# Side-chain preferences of a minibinder against TraB

The surface that the binder covers on the conjugal transfer protein TraB, from Desulfovibrionales, is almost entirely helical. It combines a phenylalanine, a leucine and several valines with polar and charged residues, including an arginine in a loop. The 79-residue minibinder meets it with its second and third helices and the loop between them.

Target sequence: MDKLEKEVIQVTKELVVKFIEAGRVSPANFNEVFRQTYSVVSDTILHSTKDNSLKNDAKVKADSSNETHTK

Starting binder: SSKEEIIRRIKRILDEAIRELREAERRGGSGGLSEREVRELLSLAELLRDLIAQQGESLSEKDLRIILRLAETIEKRIQ

Modelled complex:
């Protein structure tokens, strides 16, 4: 959890720096851009991590609990 | 190449998302998104589109894959 949050922040920072280089970010809108980016990055990483943990167990059906389908 | 295919896919997803978000902004919201959320997603989608248009070829494949997943997340949020 703390590690995932640090990852979200790091990715957000890197993206915002790239947005500044692309010329659409100024000091006036920086906070809004950072918050917007953080929100989507957080959703992306948390959905991916959460889905992998829970969805792998459920998504591969109960049979994957013993690794593969057996007849 | 792999990078150019990823860039094309990002552009396609973002162009569609921007079109839908602009329509939602004019209507004051869309589905489960408030006016503020629509405006915020639109701003971000436009930032990503500009980034890809200006610097897409210089980004690493890793960065492009991250941006692709972000574009897909924005697309899902619009649903």
């Amino acid at each position: 959890m703390d590690k995932l949050e640090k990852e979200v922040i790091q990715v957000t920072k890197e993206l915002v720096v790239k947005f500044i280089e692309a010329g659409r970010v100024s000091p006036a809108n920086f906070n809004e851009v950072f918050r917007q980016t953080y929100s989507v990055v957080s959703d992306t990483i948390l959905h991916s991590t959460k889905d992998n943990s829970l969805k792998n167990d459920a998504k591969v059906k109960a049979d994957s609990s013993n690794e593969t389908h057996t007849k | 190449s792999s990078k150019e295919e990823i860039i094309r896919r990002i552009k396609r997803i973002l162009d569609e998302a921007i079109r839908e978000l602009r329509e939602a902004e004019r209507r004051g919201g869309s589905g489960g998104l408030s006016e503020r959320e629509v405006r915020e997603l639109l701003s971000l989608a436009e930032l990503l589109r500009d980034l890809i248009a200006q610097q897409g070829e210089s980004l690493s494949e890793k960065d492009l894959r991250i941006i692709l997943r972000l574009a897909e997340t924005i697309e899902k949020r619009i649903q």

All structures and changes in binding described here come from computation, not measurement. Each step is compared with the parent, the best design up to that point, and its mutations are carried forward only if the variant improves on it.

## The contact faces of helices 2 and 3

The first step changes Ser43 to Asn in binder helix 2, and predicted affinity is higher. Serine only grazes target Gln36, whereas asparagine forms a hydrogen bond with it, probably because the amide reaches farther than the hydroxyl. Asn43 is retained.

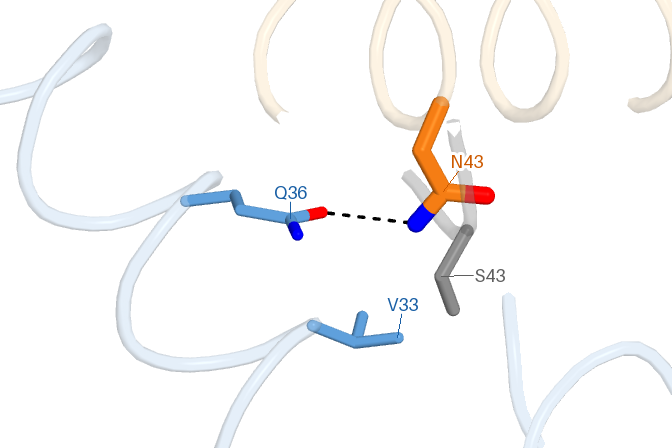
Ser43 to Asn beside target Val33 and Gln36, with the old side chain gray, the new one orange and target residues blue. Only one of the repeated predictions is pictured each time, with dashes for its possible hydrogen bonds; the text follows the consensus of the predictions, so the two can differ.

Mutating Glu37 to Asp, also in helix 2, leaves predicted affinity essentially unchanged. Neither acid has a lasting contact with TraB, and the charge is conserved. The parent keeps Glu37.

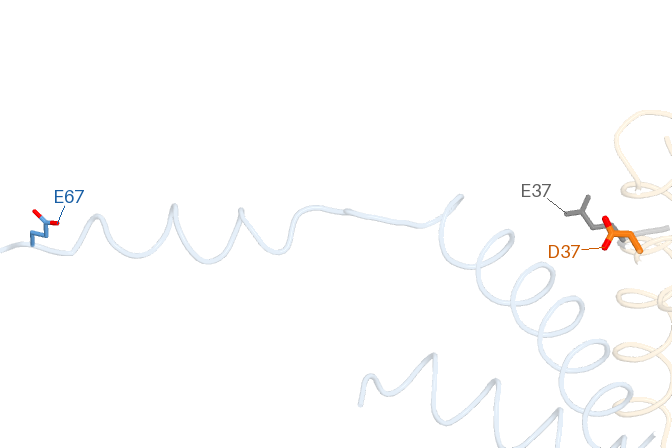
Glu37 to Asp, shown with target Glu67.

Leu51 to Glu in helix 2, combined with Arg69 to Asn in helix 3, gives a large predicted loss. In the parent, Leu51 rests against target Lys18 and Phe19, while Arg69 lies on target Thr44 and hydrogen-bonds to Ser48. The variant cannot be placed reliably. A charge beside the aromatic ring and a shorter reach at position 69 are both plausible causes.

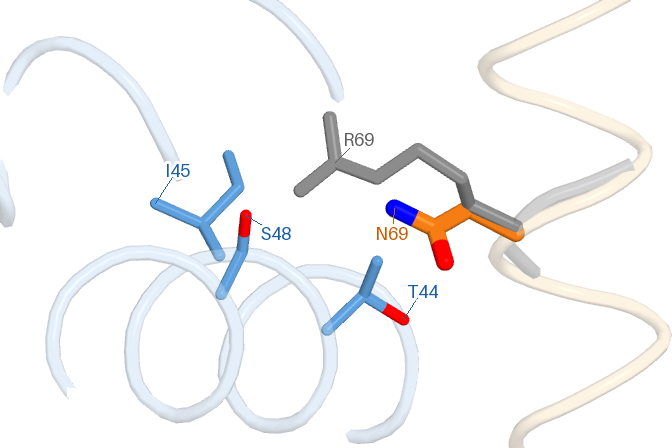
Arg69 to Asn, with the variant overlaid on the parent's pose, near target Thr44, Ile45 and Ser48.

Within helix 3, Ile66 to Leu together with Arg77 to Asn comes out about level in the prediction. Either aliphatic residue contacts target Val11. Arg77 hydrogen-bonds to target Ser39 and forms a salt bridge with Asp43; asparagine substitutes a hydrogen bond to Asp43. Neither mutation is kept.

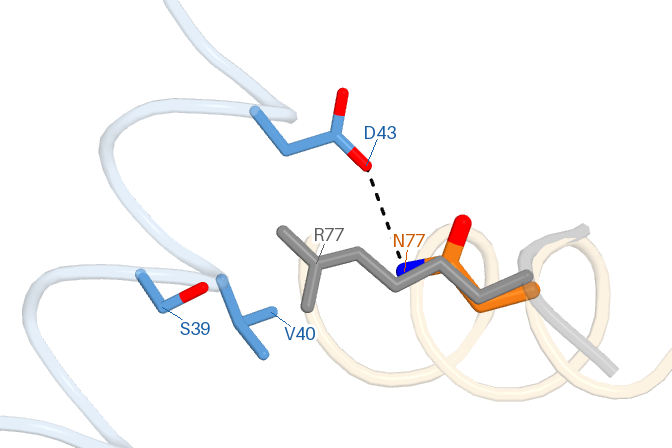
Arg77 to Asn beside target Ser39, Val40 and Asp43.

Pairing Leu48 to His in helix 2 with Leu59 to Met in the loop is computed to be strongly unfavorable. The leucines contact target Phe19 and Lys18, respectively, and the variant has no dependable modelled position. Polar histidine may suit Phe19 poorly, but its effect cannot be separated from that of the methionine.

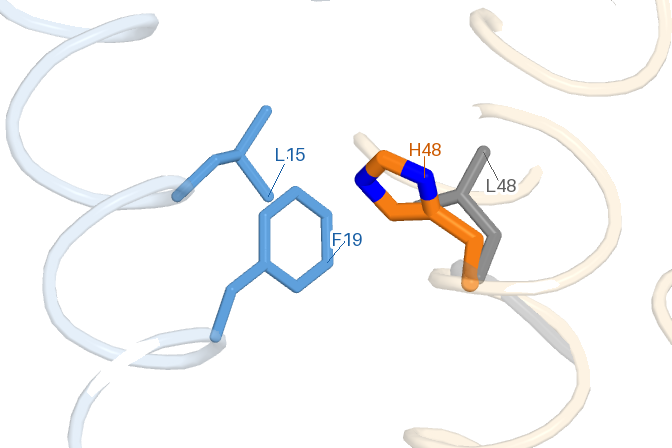
Leu48 to His, with the variant overlaid on the parent's pose, near target Leu15 and Phe19.

With Leu70 to Ser in helix 3, predicted affinity is lower. Leucine nestles against target Val40, Val41 and Thr44, which serine scarcely reaches. Lost hydrophobic packing is the likely cost.

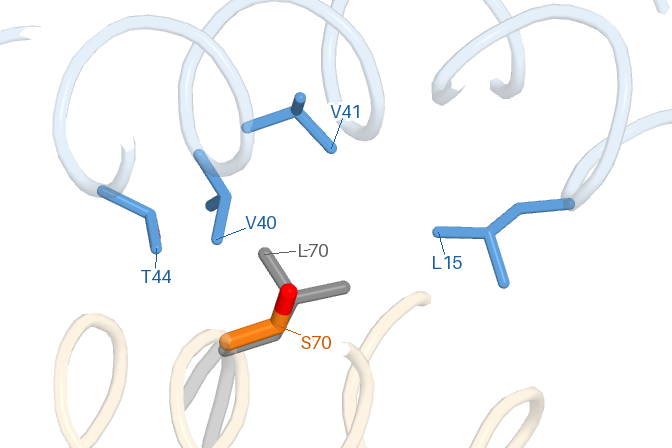
Leu70 to Ser among target Leu15, Val40, Val41 and Thr44.

One helical turn along, Thr73 to Tyr comes out far behind in the prediction. Threonine sits against target Val40 and Asp43 and hydrogen-bonds to Thr44. The variant's placement is uncertain, but the ring may be too bulky here and hold its hydroxyl too far out to replace that bond.

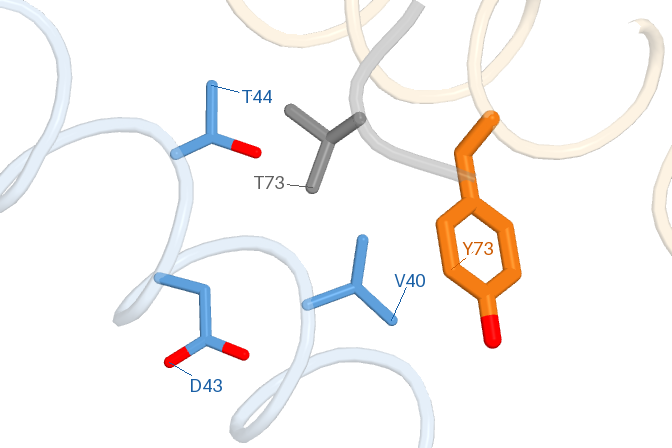
Thr73 to Tyr beside target Val40, Asp43 and Thr44.

## Around target Glu14, Gln36 and Arg24

The next step joins Lys11 to Glu in binder helix 1 with Asp63 to Met in helix 3, for a predicted gain. Position 11 has no persistent target contact in either form. Asp63 forms a salt bridge with target Lys18, whereas methionine lies against target Glu14 and Leu15. Added packing and removal of an acid near Glu14 may outweigh the lost bridge, although neither mutation is tested alone. Both pass into the parent.

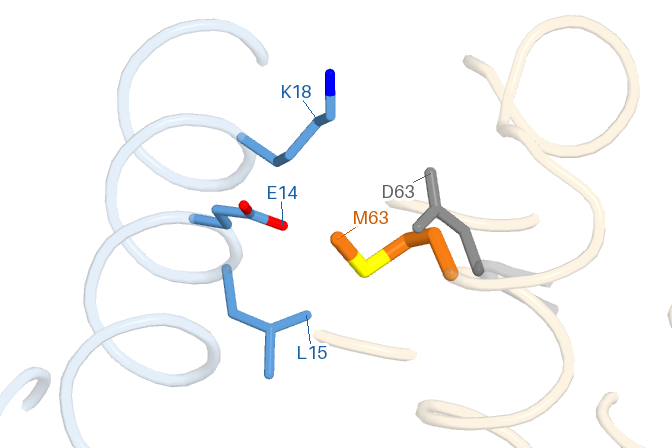
Asp63 to Met beside target Glu14, Leu15 and Lys18.

Lys62 to Arg, in helix 3, is computed to be favorable. Lysine makes no stable contact with TraB, but arginine forms a salt bridge with target Glu14. Since the charge is the same, the reach and shape of the guanidinium group probably matter. Arg62 is carried forward.

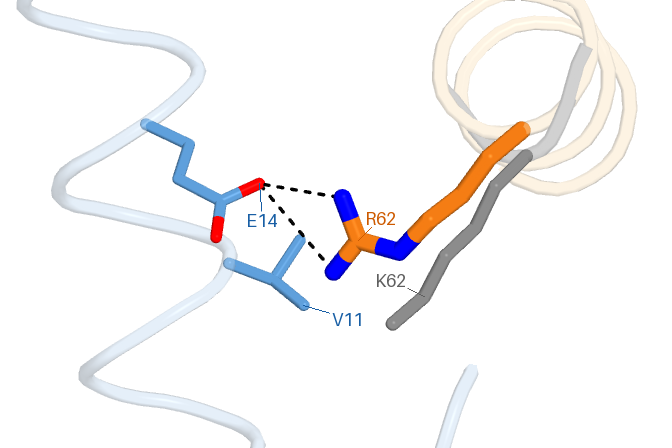
Lys62 to Arg near target Val11 and Glu14.

In helix 2, Glu40 to Met with Leu41 to Tyr comes out ahead in the prediction. Methionine preserves the contact with target Gln36 and adds target Val40, and tyrosine packs against that valine where leucine only brushed it. Better coverage of the valine seems to outweigh binder Arg77 losing its hydrogen bond to target Ser39 and its packing against Asp43. Both mutations are kept, with their separate contributions unknown.

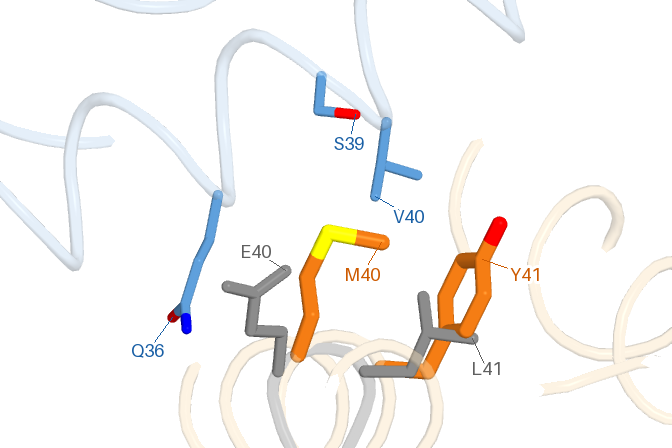
Glu40 to Met and Leu41 to Tyr beside target Gln36, Ser39 and Val40.

Changing Asp50 to Lys in helix 2 lowers predicted affinity. Lysine still touches target Arg24 but cannot form the aspartate's salt bridge, which suggests that the negative charge matters. Binder Gln54 also loses its hydrogen bond to the backbone of target Ala22.

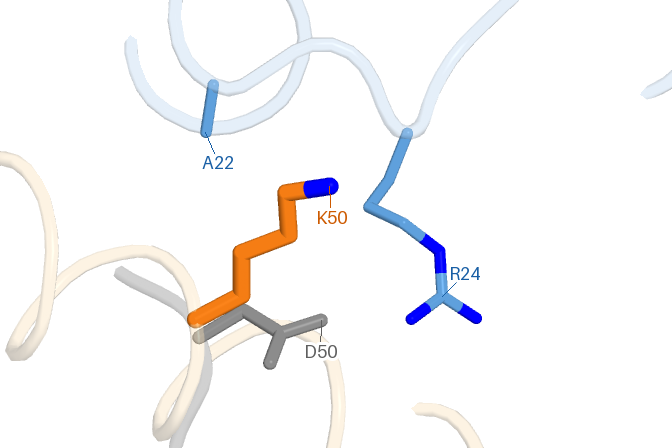
Asp50 to Lys near target Ala22 and Arg24.

When Asp50 to Lys is combined with Arg62 to Ala, the predicted loss is large. Lys50 brings a positive charge close to target Arg24, the salt bridges to target Arg24 and Glu14 disappear, and binder Gln54 again loses its hydrogen bond. The steeper fall than with Lys50 alone supports a contribution from Arg62.

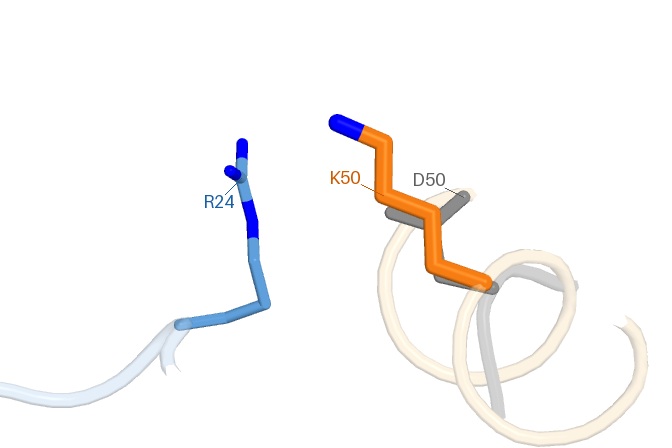
Asp50 to Lys beside target Arg24.

## Around target Phe19, Val40 and Thr44

For Thr73 to Ile in helix 3, predicted affinity is much lower. Isoleucine touches target Thr44 but cannot hydrogen-bond to it. Binder Leu44 and Arg69 also lose their packing against target Thr37 and Thr44, respectively, and binder Gln54 loses its bond to target Ala22. Together with the tyrosine result, this suggests a need for both small size and a well-placed hydroxyl.

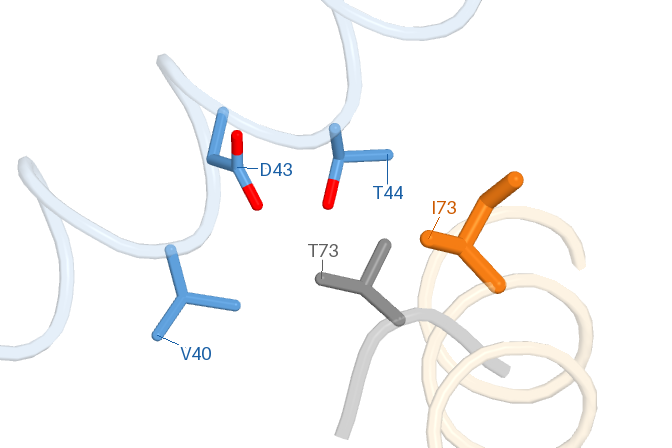
Thr73 to Ile beside target Val40, Asp43 and Thr44.

Leu48 to Arg in helix 2 is computed to be highly unfavorable. Arginine keeps the contact with target Phe19 and adds a hydrogen bond to Gln36, but the binder shifts. Its Arg62, Ile66 and Leu70 gain contacts with target Glu7, Val41 and Phe19, respectively, while its Met40 and Asn43 lose their interactions with target Gln36 and its Tyr41 leaves target Val40. Accommodating a long, charged side chain apparently costs more than the new contacts return.

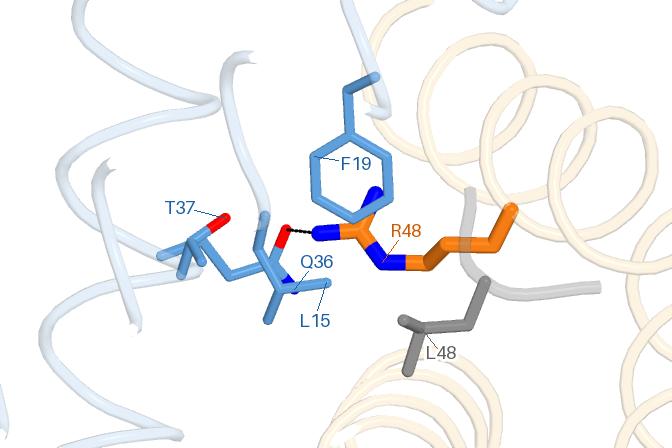
Leu48 to Arg among target Leu15, Phe19, Gln36 and Thr37.

The mutation Leu70 to Glu in helix 3 brings a large predicted loss. Glutamate still meets target Val40 and Val41 but no longer Thr44. Stripping water from a carboxylate to set it against valines is probably costlier than the gap left by serine.

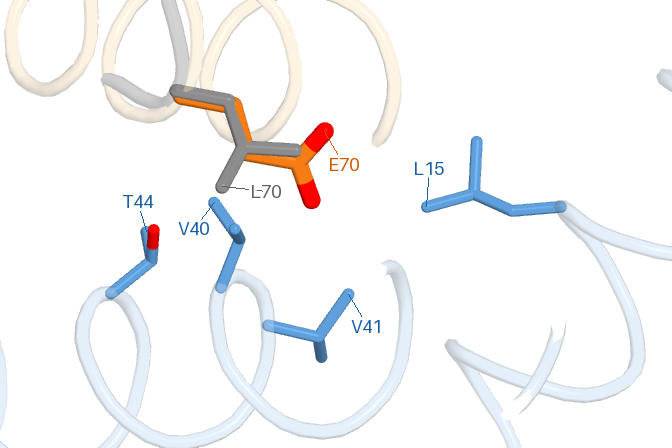
Leu70 to Glu, with the parent overlaid on the variant's pose, among target Leu15, Val40, Val41 and Thr44.

Met40 to Glu with Gln55 to Phe, both in helix 2, comes out behind in the prediction. Glutamate stays against target Gln36 and gains a backbone hydrogen bond with it, but loses target Val40 and approaches the like charge of target Glu32. Phenylalanine rests on target Glu21 and Ala22, which glutamine only skimmed. The result fits a preference for methionine at position 40, though Phe55 may share responsibility.

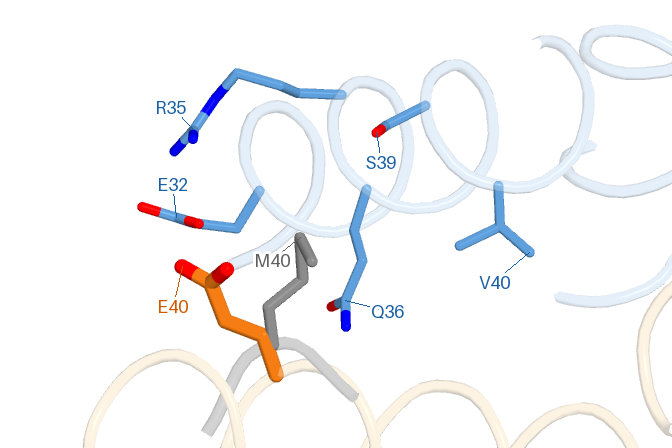
Met40 to Glu near target Glu32, Arg35, Gln36, Ser39 and Val40.

## The interface as a whole

The best design carries Lys11 to Glu, Glu40 to Met, Leu41 to Tyr, Ser43 to Asn, Lys62 to Arg and Asp63 to Met. Its predicted affinity is much higher than that of the starting binder, and its interface is modelled with confidence.

Best design: SSKEEIIRRIERILDEAIRELREAERRGGSGGLSEREVRMYLNLAELLRDLIAQQGESLSERMLRIILRLAETIEKRIQ

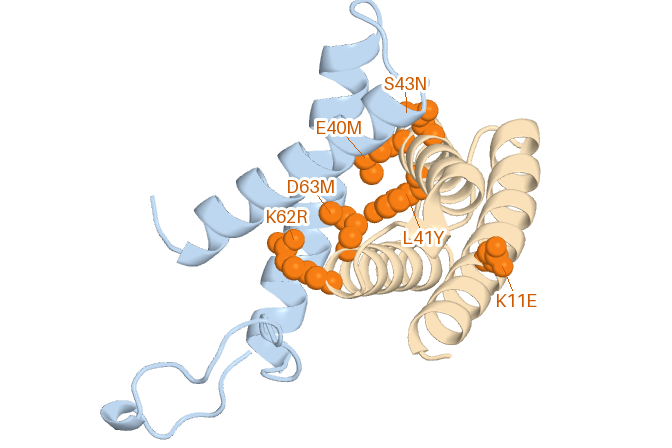
The whole complex, with TraB pale blue, the binder pale orange and side chains that differ from the start as orange spheres.

The predictions favor a nonpolar center, with binder Leu44, Leu47, Leu48 and Leu51 around target Phe19, and binder Leu70 against target Val40 and Val41. Of these leucines, only Leu48 and Leu70 are tested singly. Met40, Tyr41 and Met63 extend the binder's packing, although their support comes from paired mutations.

Around this center, the predictions favor matched polar partners on the binder: an amide at 43 for target Gln36, an acid at 50 for target Arg24, arginine at 62 for target Glu14, and threonine at 73 for target Thr44. Binder positions 37, 66 and 77 appear to tolerate the substitutions tried. The changes to avoid, by the same predictions, are charged residues in the leucine center, a small polar residue at 70, a positive charge at 50, and bulkier replacements for Thr73.